# Side-chain substitutions in a nanobody against a gammaproteobacterial cytoplasmic protein

The target was a cytoplasmic protein from Gammaproteobacteria, or possibly one domain of it.

Target sequence: MNRFFNELIDTHVKIEDWIGQGKGDLEALLSRFDRNFTMISINGHKLDYLTLEAFFQNNCGTKDGIKIVMDKMEILAEWSQGALVSYVERQILPHNIETLRHSTVLLTLEGDEVLWRHLHETPASE

Starting nanobody, numbered sequentially: QVQLVESGGGLVQTGGSLRLSCAASGRTFDVSGMGWFRQAPGKEREFVSSINGGGDKTFYANSVKGRFTISRDNAKNTVYLQMNSLKAEDTAVYYCAAVVEIDSRGTFGSVKLYWGQGTQVTVSS

Co-folded model of the target and the binder:
């Protein structure tokens, strides 16, 4: 599997474990993100690295039962030091609570490491 | 909106102690956590410590573990940072932050940080 696809899957597994069960290593999870990381969330709100860090600290095990399903990963552009990747993400919580989103992520390479540089999420219909 | 007022900064010698306080007021109902960040001259603001709304989970930067202790008084909407064994590298402006969750639907959810005005901590050798 493509190294960028592996990074997306691995990070979402760790996020699911952290926010769902309160398990994992927060510093290791945060190290996947560039210090200049930015994001547009599903509701159009902007986040930066400090806001992301605060989110994880305050969401250790707060979403019990969450499942994160990744689909349709596609390399939109790739160059020697990064890639732009699109994917679909379904989040499933108990009691028929689901969200679906189209996501586009800018991933960069720093040596052998893949870093999340920017993420844009848009709500998906149905 | 949440308003944050820090106090307790000052000048202290290496090895000394200080206790910072941060009182929150305004729309504190939505505050899901509070914490401390710091910024030294010429550096980016960095995380120091945080405590969640329930008070049962605390986090510390590796550089301060074992020396700093965060606590909160829920009745006063106030968090404290006890800083012991201070070093020259702890010199910075210390900012209180409040975490407000504005949407919990996403993987990362949407949160907003409210910042205090900062309090100067200077550790002289």
């Amino acid at each position: 599997m493509n190294r960028f696809f592996n990074e997306l899957i691995d990070t979402h597994v760790k996020i699911e474990d952290w926010i769902g069960q309160g398990k994992g290593d927060l510093e290791a999870l945060l190290s996947r993100f560039d210090r200049n990381f930015t994001m547009i969330s599903i509701n159009g709100h902007k986040l930066d690295y400090l806001t992301l860090e605060a989110f994880f600290q305050n969401n250790c095990g707060t979403k019990d039962g969450i499942k994160i399903v990744m689909d349709k990963m596609e390399i939109l552009a790739e160059w020697s030091q990064g890639a732009l990747v699109s994917y679909v993400e379904r989040q499933i919580l108990p009691h028929n609570i689901e969200t679906l989103r189209h996501s586009t992520v800018l991933l960069t390479l720093e040596g052998d490491e893949v870093l999340w540089r920017h993420l844009h999420e848009t709500p998906a219909s149905e | 909106q949440v308003q944050l007022v820090e106090s307790g900064g000052g000048l202290v010698q290496t090895g000394g102690s200080l206790r910072l306080s941060c009182a929150a007021s305004g729309r504190t109902f939505d505050v899901s956590g509070m914490g401390w960040f710091r910024q030294a001259p010429g550096k980016e603001r960095e995380f120091v410590s945080s405590i969640n709304g329930g008070g049962d989970k605390t986090f510390y930067a590796n550089s301060v573990k074992g020396r700093f202790t965060i606590s909160r008084d829920n009745a006063k909407n106030t968090v404290y940072l006890q800083m012991n064994s201070l070093k020259a590298e702890d010199t910075a402006v210390y900012y209180c932050a409040a975490v407000v969750e504005i949407d919990s639907r996403g993987t990362f959810g949407s949160v907003k940080l409210y910042w205090g005005q900062g309090t100067q901590v200077t550790v002289s050798s």

All structures and binding changes described here were computed predictions, not experimental observations.

## The aromatic contacts of CDR2 and CDR3

Following S32→A + F59→L + F108→M + V111→L, the target was predicted to be bound far worse than by the starting design, the initial running best. No reliable pose emerged. The binder's F108 had rested among hydrophobic target residues, including I15, M39, L52, F55 and F56, and its F59 against target W18, L26 and Q57. Losing both rings plausibly mattered, although the substitutions could not be judged separately.

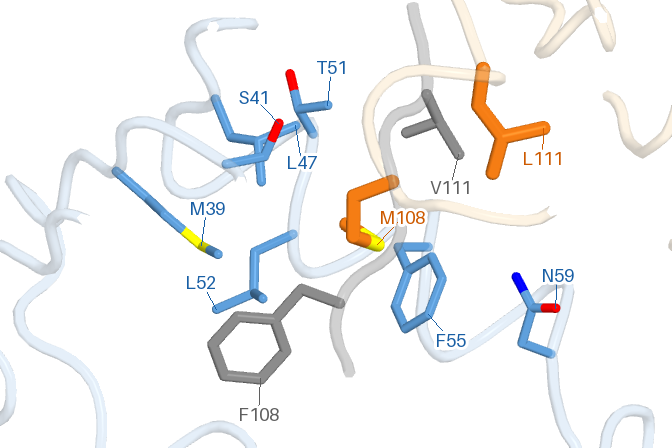
F108→M + V111→L laid onto the earlier pose near target M39, T51 and F55, with old side chains gray, new ones orange and target residues blue. Each close-up shows one of several predicted models, with close polar atoms joined by dashes; only those that persist from model to model count as bonds in the text.

When F59→S + D103→V was introduced into the running best, predicted binding was greatly weakened, and the complex could not be modelled with confidence. Serine is too small and polar to cover target W18 and L26 as a phenyl ring does. Valine also removed a polar group beside target N43, so either change could have been responsible.

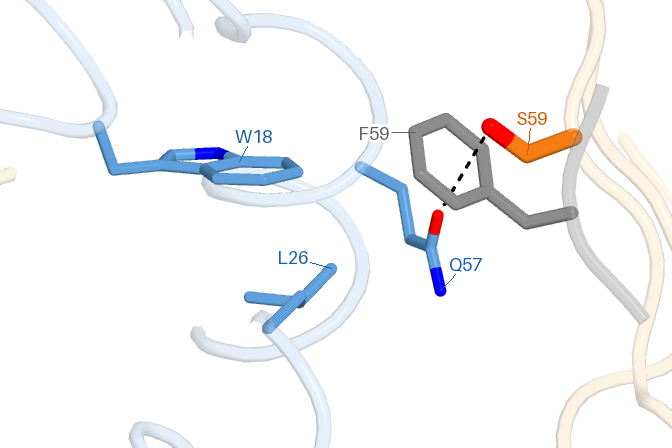
F59→S beside target W18, L26 and Q57.

## CDR3 and its polar contacts

V99→Y + E101→T + T107→I + L113→I appeared unfavorable to predicted binding. The binder lost its salt bridge from E101 to target K63 and the backbone hydrogen bond from R105 to target R101. Its I107 exchanged threonine's hydrogen bonds to target E89 and Q91 for packing against I19, K63, I66, Q91 and L93, while Y99 and I113 kept their predecessors' partners. The new packing apparently did not repay the polar losses.

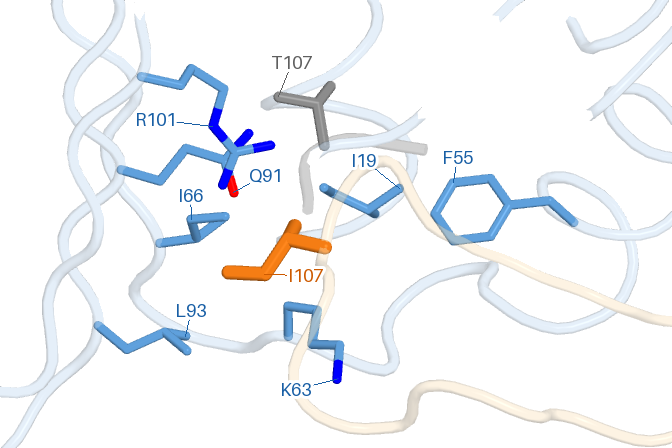
T107→I among target I19, K63, I66, Q91 and L93.

Predicted affinity for E101→Q + R105→Y + S110→N + L113→W was severely compromised, with no dependable pose. Glutamine lacked the charge for the salt bridge to target K63. The binder's S110 had hydrogen-bonded to target S41, its R105 had lain against T99, and its L113 against L50 and T51. The bulkier replacements may not have fitted.

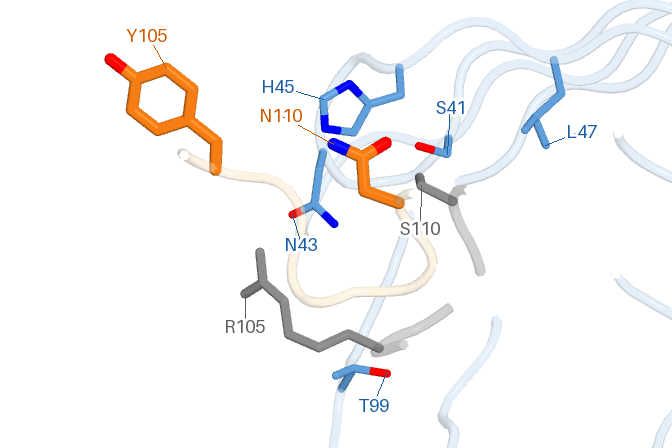
R105→Y + S110→N laid onto the earlier pose near target S41, H45 and T99.

With F59→M + G109→S in place, the target was modelled as far less well engaged than by the running best, and the binder's placement was uncertain. Methionine kept position 59 hydrophobic but offered target W18 no ring. The binder's G109 had only grazed target L47 and F55, yet glycine may have permitted a close approach or backbone turn that serine could not.

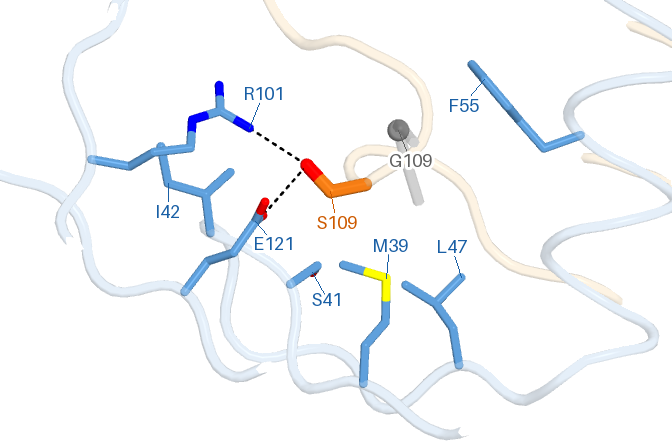
G109→S near target M39, S41, L47 and F55.

## CDR1 and CDR2 near target Q57 and N58

With I51→L + N52→S + F59→E + L113→F, predicted binding weakened sharply and no convincing pose remained. The binder's I51 and N52 had made only glancing contact with target N58. Likelier causes were the charged glutamate facing target W18 and L26, or the rigid ring replacing leucine against target L50 and T51.

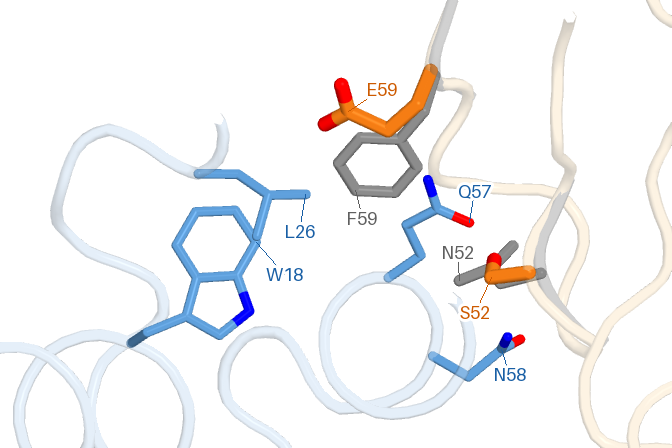
F59→E + N52→S laid onto the earlier pose near target W18, L26, Q57 and N58.

Following G33→N + F59→L + D103→L + F108→W, the target was expected to be bound far worse than by the running best, again without a trustworthy pose. Tryptophan preserved aromaticity at binder position 108 but may have been too large for the pocket around target M39, L52 and F56. The candidate also lacked the F59 ring, added bulk near target N58 and put a nonpolar group beside target N43.

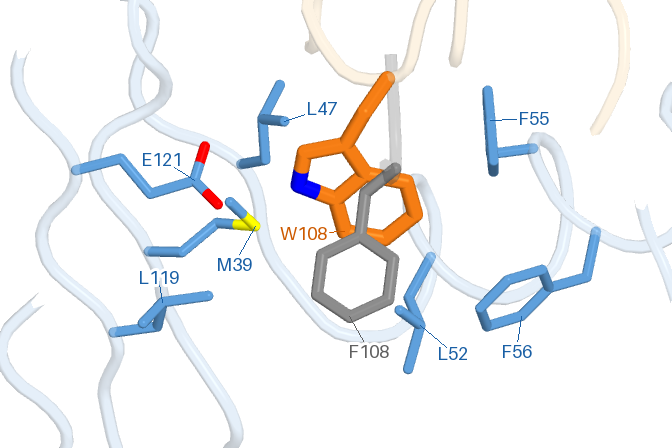
F108→W among target M39, L52, F55, F56 and L119.

## The tip of CDR3

When D30→N + R105→T + G106→T + T107→L was introduced, predicted binding improved, and this candidate became the running best. The binder's L107 gave up threonine's hydrogen bonds and packed against target I19, K63, I66 and Q91. Its T106 settled against target I42, where glycine had made only light contact. Neither N30 nor T105 touched the target consistently.

The gain came despite the loss of backbone hydrogen bonds to target K63 and R101, and of the contact between binder F108 and target L119. Added nonpolar packing was a plausible explanation. However, isoleucine at 107 had reached much the same patch in a poorer candidate, so filling it was no guarantee of improvement.

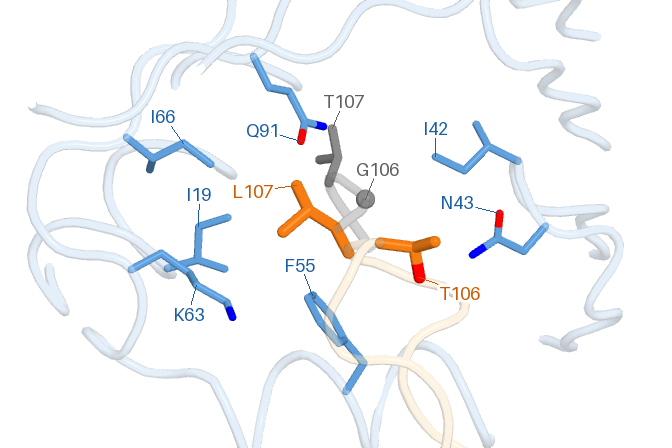
T107→L + G106→T near target I19, I42, K63, I66 and Q91.

V99→I + I102→F + L107→M + F108→V seemed strongly unfavorable to predicted binding. The binder's V108 retained only target F55 from the hydrophobic pocket, and M107 lost leucine's packing. Its I99 added target A54, while F102 stayed against H45. New hydrogen bonds ran from binder E101 to target N59 and from S110 to target N43, although D103 lost its bond to N43. These gains probably could not offset the poorly filled pocket.

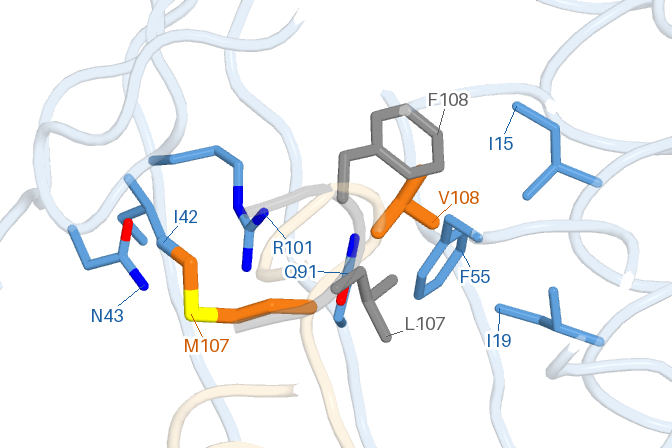
F108→V + L107→M near target I15, I19, F55 and Q91.

Predicted affinity for T106→D + S110→P fell steeply, and no pose could be assigned with confidence. Aspartate put a charge where the binder's T106 had packed against nonpolar target I42. In the running best, S110 only brushed target F55, so any harm from proline more likely came from constraining the loop's backbone.

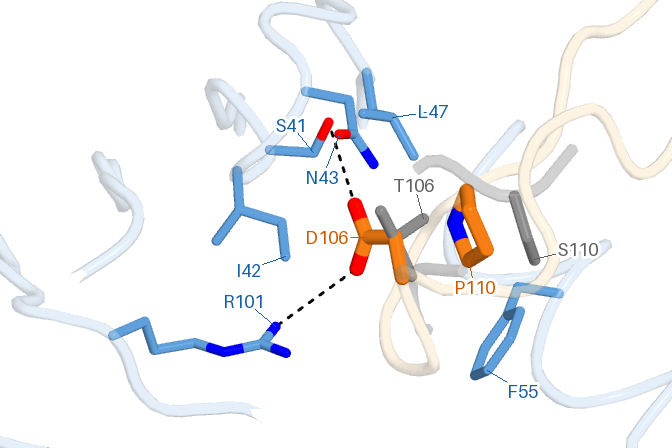
T106→D + S110→P near target S41, I42, N43 and F55.

With S50→P + G109→V + V111→I + K112→L in place, the target was predicted to be engaged far worse than by the running best. The binder's P50 lost serine's hydrogen bond to target Q57, and L112 had no steady partner. Some contacts were gained: binder I111 added target T51 and A54, I51 reached A54 and Q57, and E101 hydrogen-bonded to N58.

However, binder V109 no longer lay near target S41, H45 and L47, F108 lost M39 and L52, and L107 lost I66. This suggested that the loop tip had shifted, at a cost that packing elsewhere did not cover.

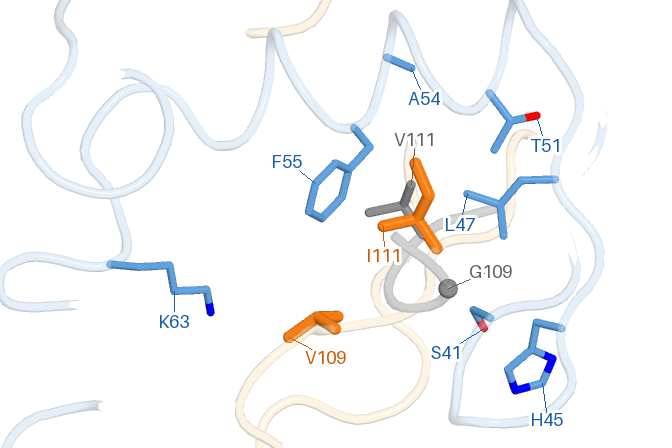
V111→I + G109→V near target S41, T51, A54 and F55.

With G109→E + L113→M, modelled binding weakened greatly, leaving no credible pose. Glutamate brought bulk and charge to a binder position close to target S41, H45 and L47. Like the serine and valine results, this was consistent with a need for glycine, although methionine may also have disturbed packing against target L50, T51 and A54.

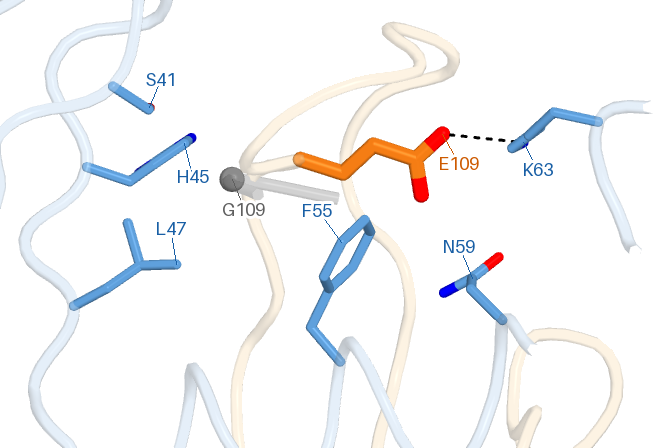
G109→E near target S41, H45, L47 and F55.

## CDR2 and the neighboring CDR3 contacts

Following K57→R + F108→L, the target was predicted to be bound far worse than by the running best. The binder's R57 packed against target C60 just as lysine had. Its L108 still touched target M39, L52, F55 and F56 but no longer reached I15. Leucine may have underfilled the pocket, though so small a change in contacts did not fully explain the large drop.

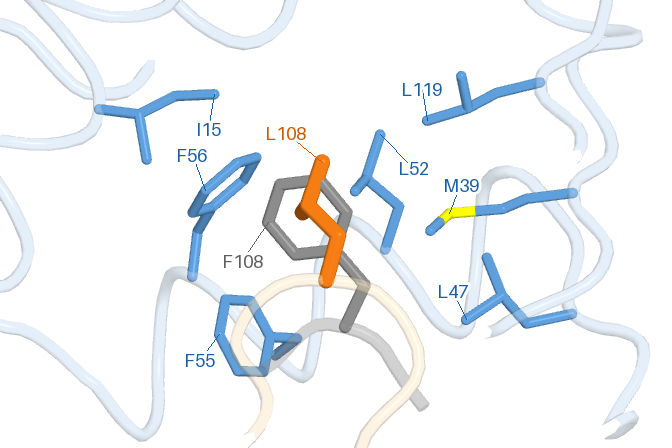
F108→L among target I15, M39, L52, F55 and F56.

When G33→Q + F59→N was introduced, predicted binding was severely weakened and the pose became unreliable. Asparagine offered a small polar group where target W18 and L26 had met a broad nonpolar face, while glutamine may have crowded target N58. Every candidate lacking binder F59 had lost its pose, although each carried other substitutions too.

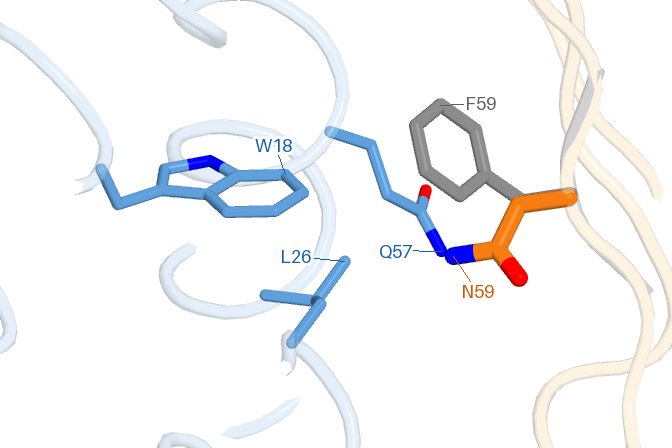
F59→N laid onto the earlier pose beside target W18, L26 and Q57.

K57→R + V99→S appeared highly unfavorable to predicted binding and gave no well-defined complex. Serine removed the branched nonpolar group that binder V99 had set against target N58. Arginine at binder position 57, beside target C60, had now featured in two much poorer candidates, so it could not be assumed harmless.

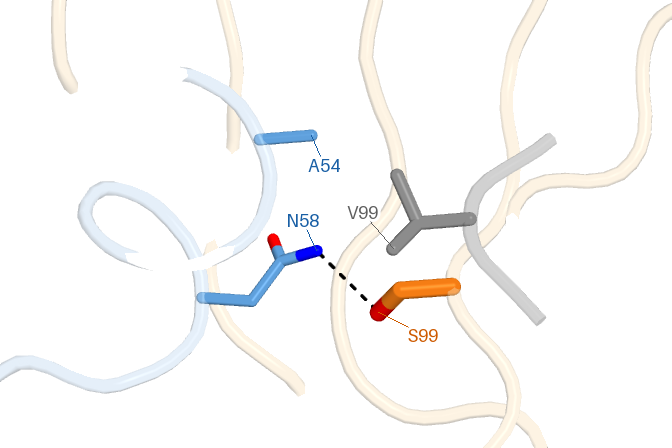
V99→S near target A54 and N58.

Predicted affinity for S50→L + G53→F was greatly improved, and this candidate became the running best. The binder's L50 traded serine's hydrogen bond to target Q57 for packing against A54 and Q57, and binder N52 came to rest against target N58. Leucine probably filled space that serine had left open. The binder's F53, like the glycine before it, made no lasting target contact, but it may have helped by shaping CDR2.

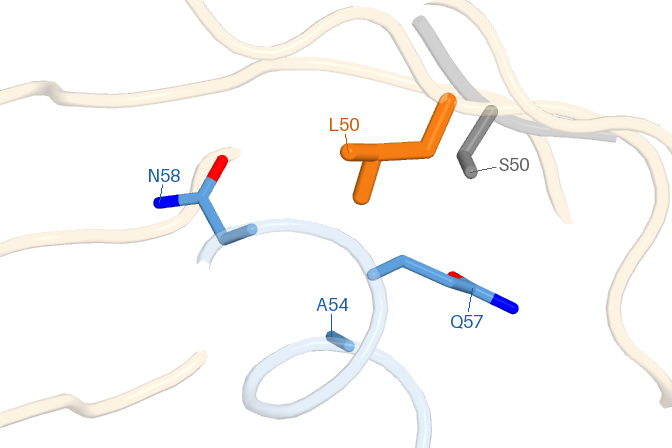
S50→L beside target A54, Q57 and N58.

## The complex as a whole

The best design overall carried D30→N + S50→L + G53→F + R105→T + G106→T + T107→L. It was predicted to bind far better than the starting nanobody, with a confidently modelled interface.

Final sequence: QVQLVESGGGLVQTGGSLRLSCAASGRTFNVSGMGWFRQAPGKEREFVSLINFGGDKTFYANSVKGRFTISRDNAKNTVYLQMNSLKAEDTAVYYCAAVVEIDSTTLFGSVKLYWGQGTQVTVSS

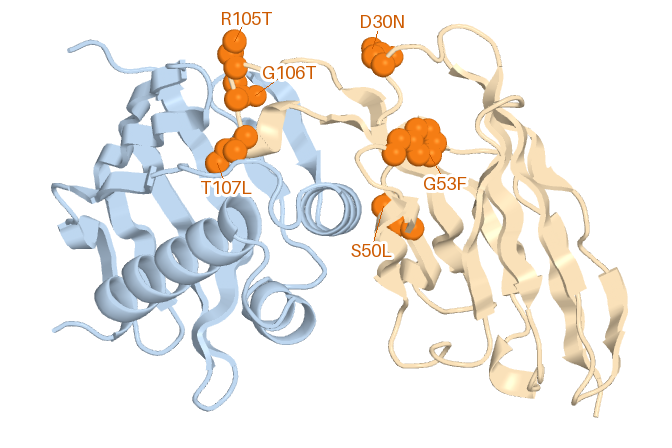
The whole final complex, with the target pale blue, the binder pale orange and side chains that differ from the start shown as orange spheres.

Because substitutions always came in groups, the preferences at individual positions remained inferences. The predictions favored phenylalanine at binder position 108, in the pocket of target I15, M39, L47, L52, F55 and F56, and at 59, against target W18, Q57 and C60. They favored leucine at 107 against target I19 and I66, threonine at 106 against I42, and leucine at 50 against A54 and Q57. Glycine suited binder position 109, whose backbone hydrogen-bonded to target S41 and N43 in the final model.

Around this core, the favored design kept binder F37, R45, L113 and W115 against target L50, V99 against target N58, and K57 against target C60. Its polar links included binder D103 to target N43, S32 to N58, N62 to E27, and E44 to R35. The predictions argued against replacing either central phenylalanine, adding a side chain at binder position 109, placing charge against the target's nonpolar patches, or introducing proline at 50 or 110. Overall, they favored closely fitted hydrophobic side chains, even at the cost of some hydrogen bonds.